The surface covered by the binder was a largely helical face of a bacterial Panacea domain-containing protein, where aromatic and aliphatic side chains lay among charged residues and adjoining loops. The binder was a 64-residue miniprotein with three helices. All structures and binding effects described here were estimated by computation and would have to be confirmed by experiment.

The target sequence was: MFVKNAIYYARQVIGYCNNHGYLISNLQLQKILYFLQMQNFKYNEPNMPLFDDDFVAYPYGPIIHEVYSRYSIFASGPIQDYVDDEIWLSDNQIRLIEACLQINPWKLVDMSHKIGGAWDITYKNRDGIGNTIEKDLIYKEARGL

The starting binder sequence was: MDYRLSKEELREVFKEFMEEIKDALSEEELKRLEEQFEEFIEEYGSSTLLKKVEKLDSLQFNER

Modelled complex:
Amino acid sequence: MFVKNAIYYARQVIGYCNNHGYLISNLQLQKILYFLQMQNFKYNEPNMPLFDDDFVAYPYGPIIHEVYSRYSIFASGPIQDYVDDEIWLSDNQIRLIEACLQINPWKLVDMSHKIGGAWDITYKNRDGIGNTIEKDLIYKEARGL
Amino acid sequence: MDYRLSKEELREVFKEFMEEIKDALSEEELKRLEEQFEEFIEEYGSSTLLKKVEKLDSLQFNER
């Protein structure tokens, strides 16, 4: 079983944006990765994640620490990173990325705070700050369970 | 129990984010970030934003 990591998909998203002249920030990237994992669980079971890295529950929503740290040098501004990887994103993934880029990043944060959703259950009004968001919870949110 | 963030709580989330990153930002970048957040607050619940949200929701959730 070969499951890609979140850095692979971060590079896919950034590379796609670079090829199209789209600007993307670290915060937008985090939300896009979260929604891509949720999209994956719309069609796949919890043992088939898009990437294996876990999100943690921060006040500004789900964060993959390794990806967040890698692009932290850009703070809130556009990520300026060269990506030479070939882009293998599906049409559904591309539509999701572009939809996210059309939405104010703070609305994406708000959407990641869905009542009764994976972040909300884990964060538990700050009691679970920094705790791992279980993939099963993301799966359940995607499926409306 | 219904745990829902109010606009006030979203402002607190924004303040926490700002405190984390502001040392890496110029005054102009800080102002742009503040304007971006206030734009979100002003748009909150607008029909245009709601339509974009509904499109994104359809891409990541099963319908019920």

Each variant was compared with the baseline, meaning the best design up to that point. The first carried arginine in place of Ala24, a binder loop residue that grazed target Ala75. It came out ahead in the prediction and became the baseline. Arg24 made only marginal contact with target Ser72 and Ala75, so the reason was uncertain, although a long polar side chain may have reached this surface more easily.

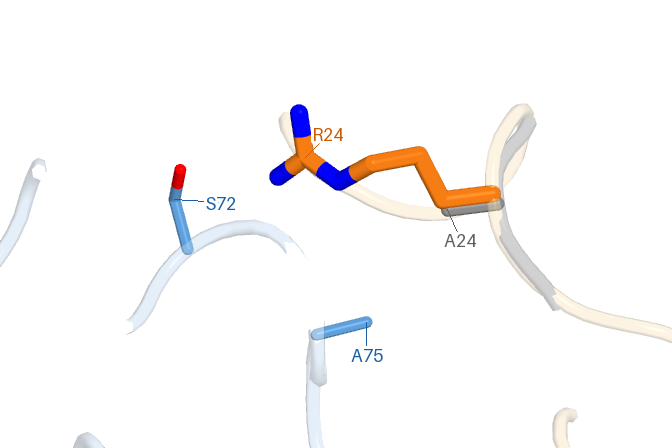
Arginine (orange) in place of binder Ala24 (gray), with target Ser72 and Ala75 in blue. Each close-up shows one of several predicted models, with close polar atoms joined by dashes; the discussion ignores those that don't recur across predictions.

Tyrosine was then put in place of Phe14, which rested against target Trp106 from the binder's first helix. The substitution was computed to be strongly unfavorable. Tyr14 still met Trp106, which suggested that the cost lay in accommodating a hydroxyl group in nonpolar surroundings.

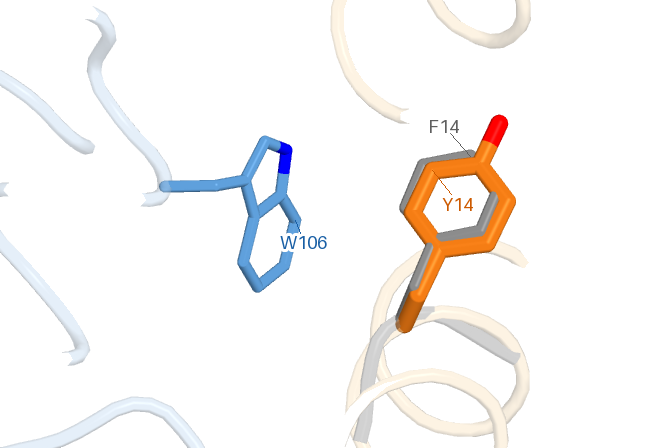
Tyrosine in place of binder Phe14, beside target Trp106.

In the binder's second helix, glutamine was tried in place of Glu29, which had no persistent contact with the target. This variant scored above the baseline in the model and was carried forward along with Arg24. Gln29 also stayed clear of the target, while binder Leu10 and Leu56 gained contacts with target Asp110 and Leu96, respectively. Any benefit of removing the negative charge was presumably indirect.

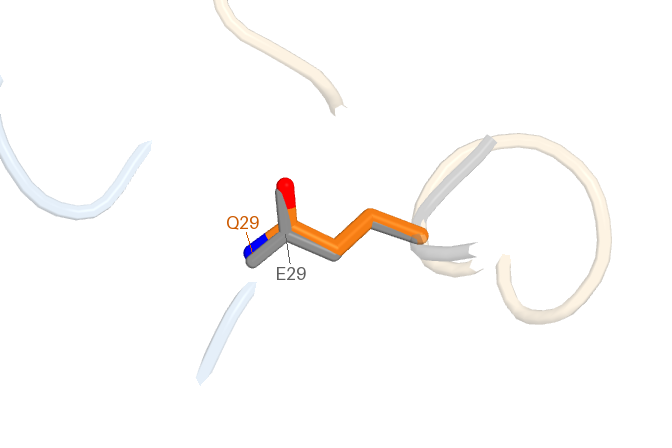
Glutamine in place of binder Glu29, with no target residue near enough to be shown.

Near the binder's C-terminus, tyrosine was introduced in place of Asn62, a loop residue that brushed target Lys42, Ala142 and Arg143. The change was predicted to destabilize the complex considerably. Tyr62 lay against target Met38 and hydrogen-bonded to the backbone of Met111, but binder Lys52 lost its contacts with target Gln102 and Ile103, and binder Leu56 parted from target Phe35. Making room for the ring may have displaced the third helix.

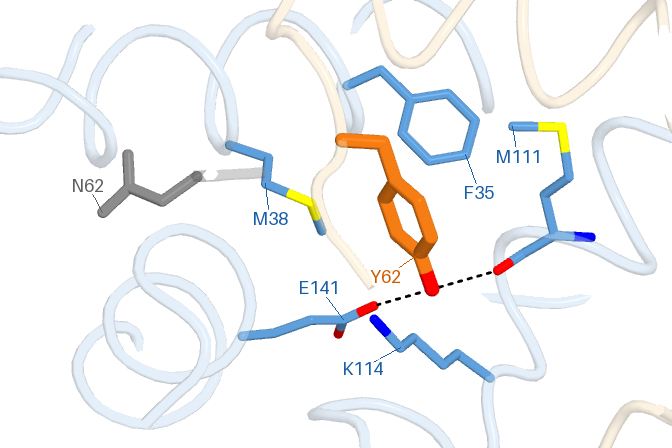
Tyrosine in place of binder Asn62, with the earlier binder overlaid on the new pose, near target Phe35, Met38, Met111, Lys114 and Glu141.

Another variant had glutamine in place of Ser58, whose backbone formed a hydrogen bond from the binder's third helix to target Lys42. By the model, it was much less likely to bind. Gln58 made no lasting contact with the target, and binder Leu56 lost touch with target Ala99. Since the missing bond had involved the backbone, the larger side chain probably altered how this segment sat.

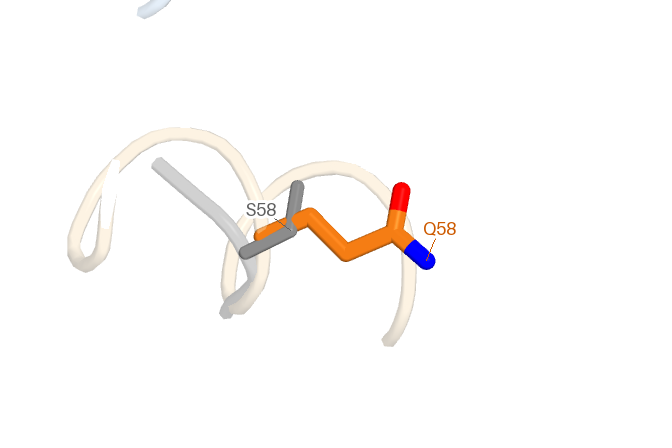
Glutamine in place of binder Ser58, with no target residue close enough to draw.

Isoleucine was tested in place of Val13, which leaned on target Tyr60 from the binder's first helix. The prediction was essentially unchanged, and valine was retained. Ile13 reached target Pro59 and His113 as well as Tyr60, so the site seemed to have room for an extra methylene group without rewarding it.

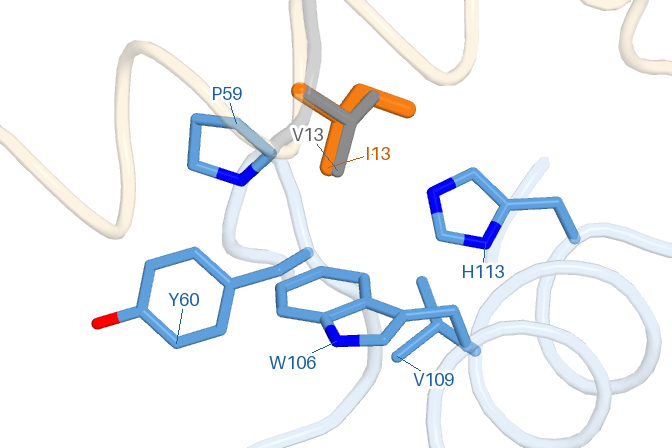
Isoleucine in place of binder Val13, among target Pro59, Tyr60, Trp106, Val109 and His113.

In the binder's third helix, methionine was put in place of Leu59, which contacted target Arg95 and Leu96 and made a backbone hydrogen bond to target Gln39. This variant came out far behind in the prediction. Met59 held none of these contacts, and binder Leu56 came away from target Leu96 and Ala99. Branched leucine may have seated the helix in a way that the more flexible methionine could not.

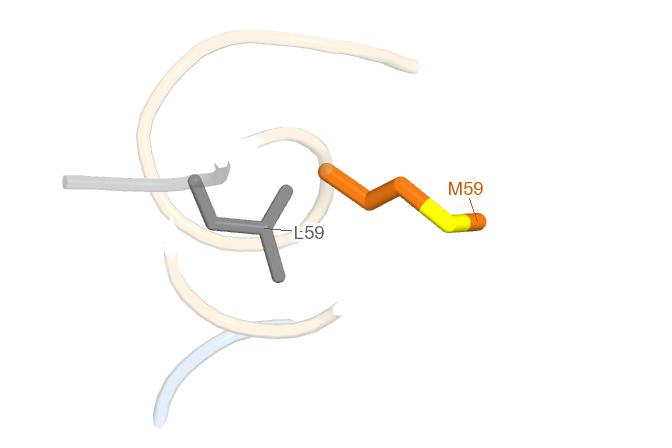
Methionine in place of binder Leu59, with the earlier binder overlaid on the new pose and no target residue near enough to be shown.

Arginine was next placed in the same helix, in place of Leu56, which occupied a hollow formed by target Phe35, Leu96, Ala99, Cys100, Ile103 and Met111. The substitution was computed to be highly unfavorable. The model gave no reliable placement for the variant, so its contacts could not be interpreted, but burying a charge among these nonpolar side chains would be expected to be costly.

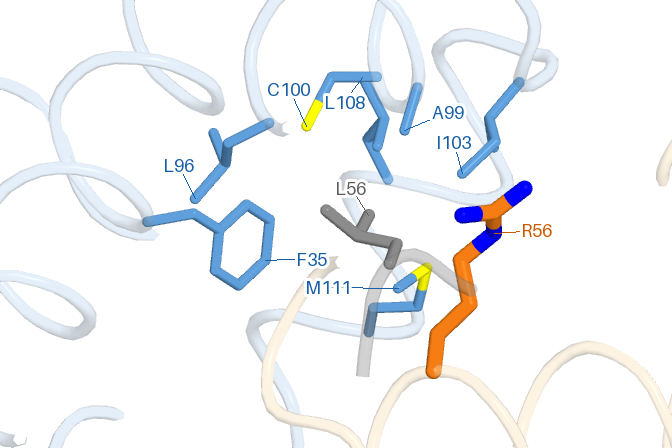
Arginine in place of binder Leu56, with target Phe35, Leu96, Ala99, Cys100, Ile103, Leu108 and Met111.

Methionine was also tried in place of Phe61, at the end of the binder's third helix, where the ring met target Met38, Glu141 and Ala142 and the backbone bonded to target Lys42. The modelled complex scored below the baseline. Met61 preserved only the backbone hydrogen bond, suggesting that a slender chain could not cover the surface reached by the ring.

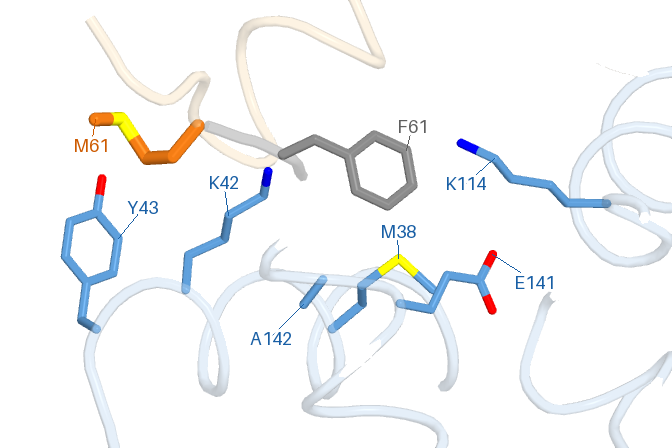
Methionine in place of binder Phe61, near target Met38, Lys42, Tyr43, Lys114, Glu141 and Ala142.

One variant restored alanine in place of binder Arg24, which in the current baseline donated a hydrogen bond to the backbone of target Ser72. The reversal was predicted to destabilize the complex, and arginine stayed. Ala24 only skimmed target Ala75, and its methyl group could not supply that bond. This agreed with the earlier comparison and offered a plausible reason for the preference for arginine.

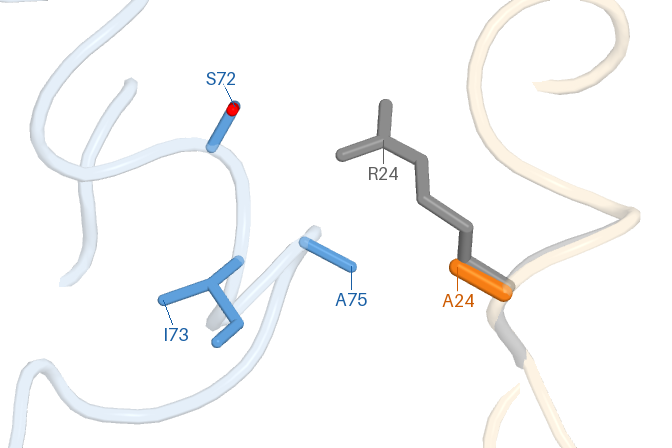
Alanine in place of binder Arg24, beside target Ser72, Ile73 and Ala75.

In the binder's N-terminal loop, histidine was introduced in place of Tyr3, which lay against target Lys114. The variant was less likely to bind, by the model. His3 contacted target Ile115 instead, and among other shifts, binder Leu56 lost its contacts with target Phe35 and Leu96. The smaller ring may have changed the seating of the binder beyond the loop itself.

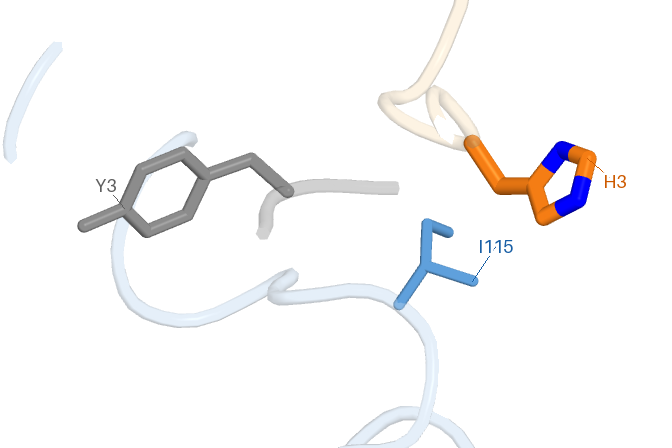
Histidine in place of binder Tyr3, with the earlier binder overlaid on the new pose, next to target Ile115.

Serine was examined in place of Gln36 in the binder's second helix. The glutamine lay across target Pro105 and Trp106, hydrogen-bonded to Trp106, and made a backbone hydrogen bond to target Asn104. In the prediction, this variant scored far below the baseline. Ser36 kept only the backbone bond, probably because it was too short to reach across the proline and tryptophan.

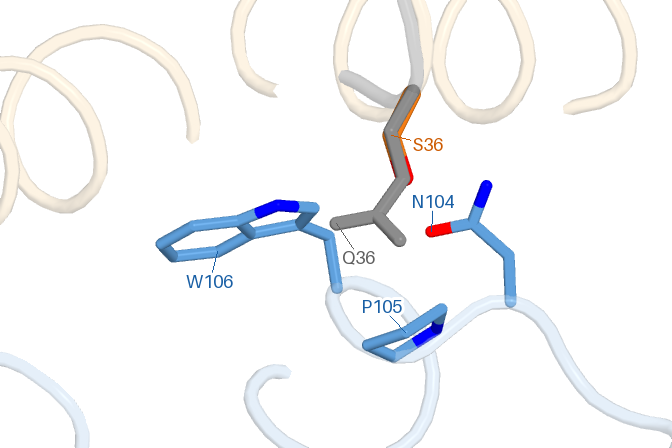
Serine in place of binder Gln36, with target Asn104, Pro105 and Trp106.

Asparagine was put in place of Glu16, a residue of the binder's first helix that touched target Pro59 and formed a salt bridge with target Arg126. The computed effect was markedly unfavorable. Asn16 still touched Pro59, but the shorter, neutral side chain could not form the salt bridge, whose loss was the likeliest cause.

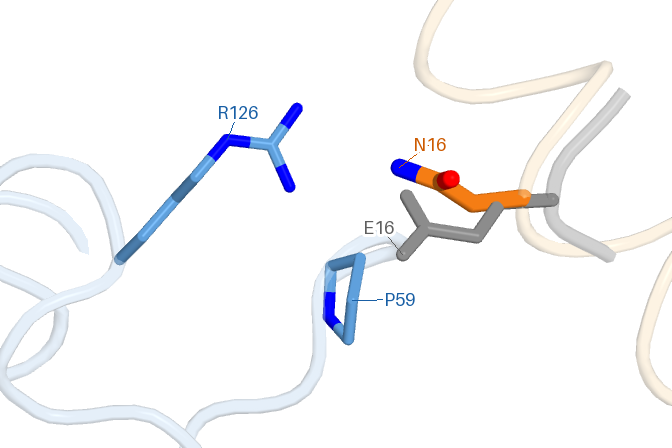
Asparagine in place of binder Glu16, near target Pro59 and Arg126.

In the loop after the binder's first helix, valine was tested in place of Leu25, which made glancing contact with target Ala75 and Ser76. It came out behind in the prediction. Val25 touched the same residues just as lightly, so the contacts did not explain the difference.

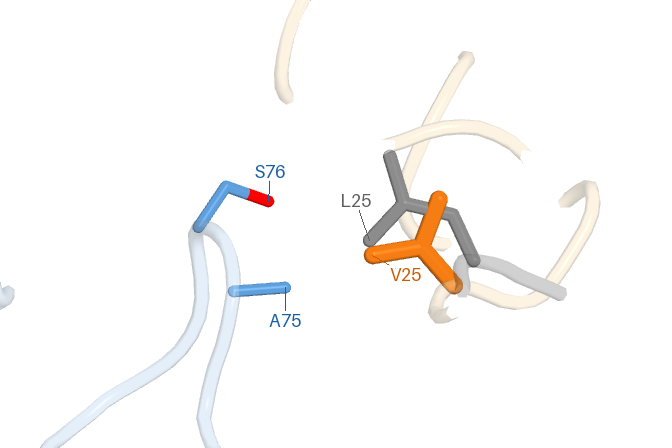
Valine in place of binder Leu25, beside target Ala75 and Ser76.

Glycine was tried in place of binder Asn62, which remained only loosely associated with target Lys42, Ala142 and Arg143. The substitution was predicted to destabilize the complex substantially. Gly62 grazed Lys42 alone, while binder Ser58 lost its backbone bond to that lysine and binder Phe61 lost contact with target Glu141. As with tyrosine here, the cost appeared to fall on neighboring contacts, in this case perhaps through added backbone flexibility.

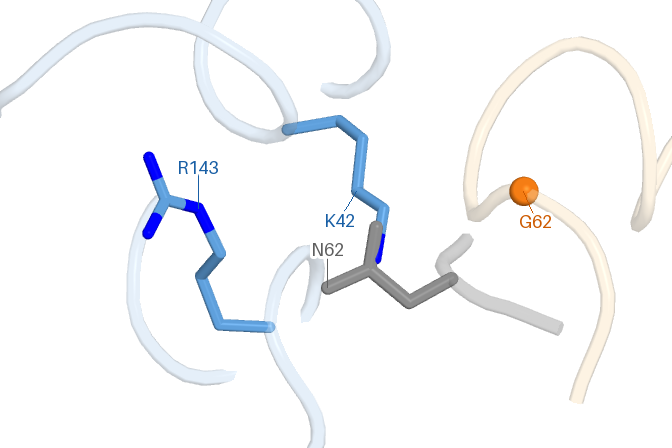
Glycine in place of binder Asn62, near target Lys42 and Arg143.

Tyrosine was introduced in place of Phe40, which projected from the binder's second helix onto target Asn104, Trp106 and Lys107. By the model, this variant was more likely to bind, and it became the baseline. Tyr40 kept those contacts and added a hydrogen bond to target Asp110, while binder Arg4 gained a backbone bond to target His113 and contacts with target Trp119 and Asp120. The hydroxyl probably suited this site because a carboxylate lay within reach, whereas no such target partner had appeared for binder Tyr14.

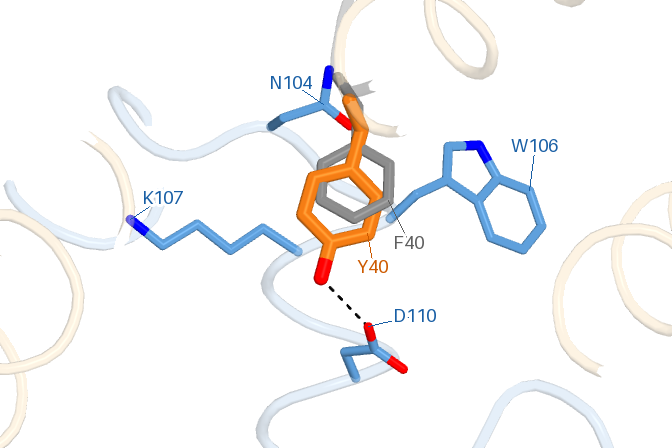
Tyrosine in place of binder Phe40, with target Asn104, Trp106, Lys107 and Asp110.

On this baseline, glutamate was put in place of binder Gln36, which still lay over target Pro105 and Trp106 and bonded through its backbone to target Asn104. The variant scored well below the baseline in the model. Glu36 retained these contacts, but binder Tyr3 lost target Asp110 and Met111, and binder Arg4 lost its backbone bond to target His113. Because glutamate and glutamine are so similar in shape, the penalty plausibly came from holding a negative charge against a largely nonpolar patch.

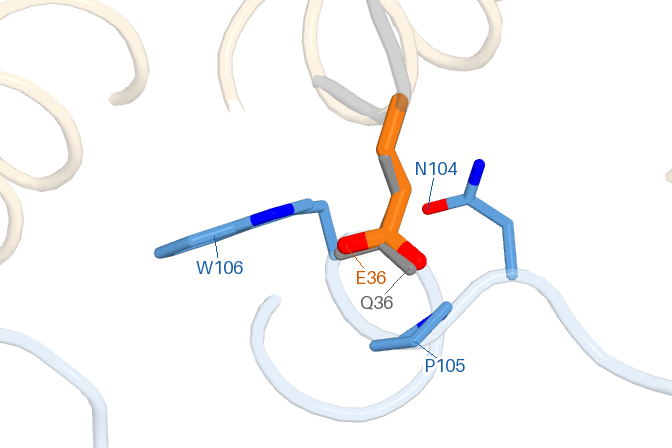
Glutamate in place of binder Gln36, with target Asn104, Pro105 and Trp106.

In the binder's third helix, glycine was tested in place of Asp57, which lightly touched target Lys42. The change was computed to be strongly unfavorable. Gly57 had no consistent contact with the target, and gains and losses elsewhere gave no clear explanation. Glycine tends to weaken helices, so the effect may have arisen within the binder.

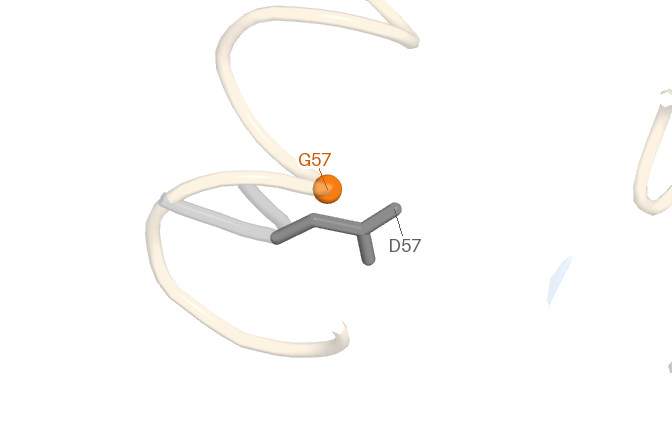
Glycine in place of binder Asp57, with no target residue close enough to draw.

The best design overall combined arginine in place of Ala24, glutamine in place of Glu29 and tyrosine in place of Phe40. It came out far ahead of the starting design in the prediction, and its interface was modelled with confidence.

Its sequence was: MDYRLSKEELREVFKEFMEEIKDRLSEEQLKRLEEQFEEYIEEYGSSTLLKKVEKLDSLQFNER

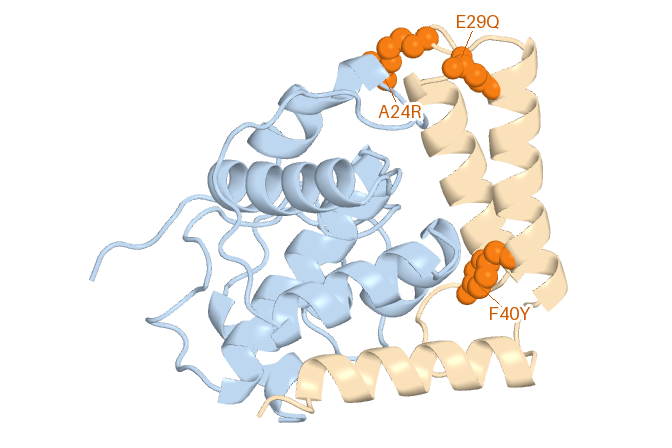
The final complex, with the target in pale blue, the binder in pale orange and the substituted side chains Arg24, Gln29 and Tyr40 as orange spheres.

Taken together, the predictions favored a binder that surrounded target Trp106 with aromatic rings, supplied here by Phe14, Phe17, Phe37 and Tyr40, and with a long, neutral glutamine at position 36. A second nonpolar anchor came from the third helix, where binder Leu56 lay against target Cys100, Ile103 and Met111 in the final model, and where Leu59 and Phe61 were each preferred to methionine. Polar groups were favored where the target offered a partner: binder Glu16 for target Arg126, the hydroxyl of binder Tyr40 for target Asp110, and binder Arg24 near the backbone of target Ser72, although that bond was not seen in every model. Binder position 13 accepted valine or isoleucine, and position 29 favored glutamine over glutamate without any lasting target contact.

The predictions disfavored charge at binder positions 36 and 56, a hydroxyl on the ring at position 14, and shorter side chains at positions 3, 16, 24, 25 and 36. They also argued against glycine at positions 57 and 62 and against added bulk at positions 58 and 62, all near the binder's C-terminus, where even residues with little direct contact appeared to matter for the modelled complex.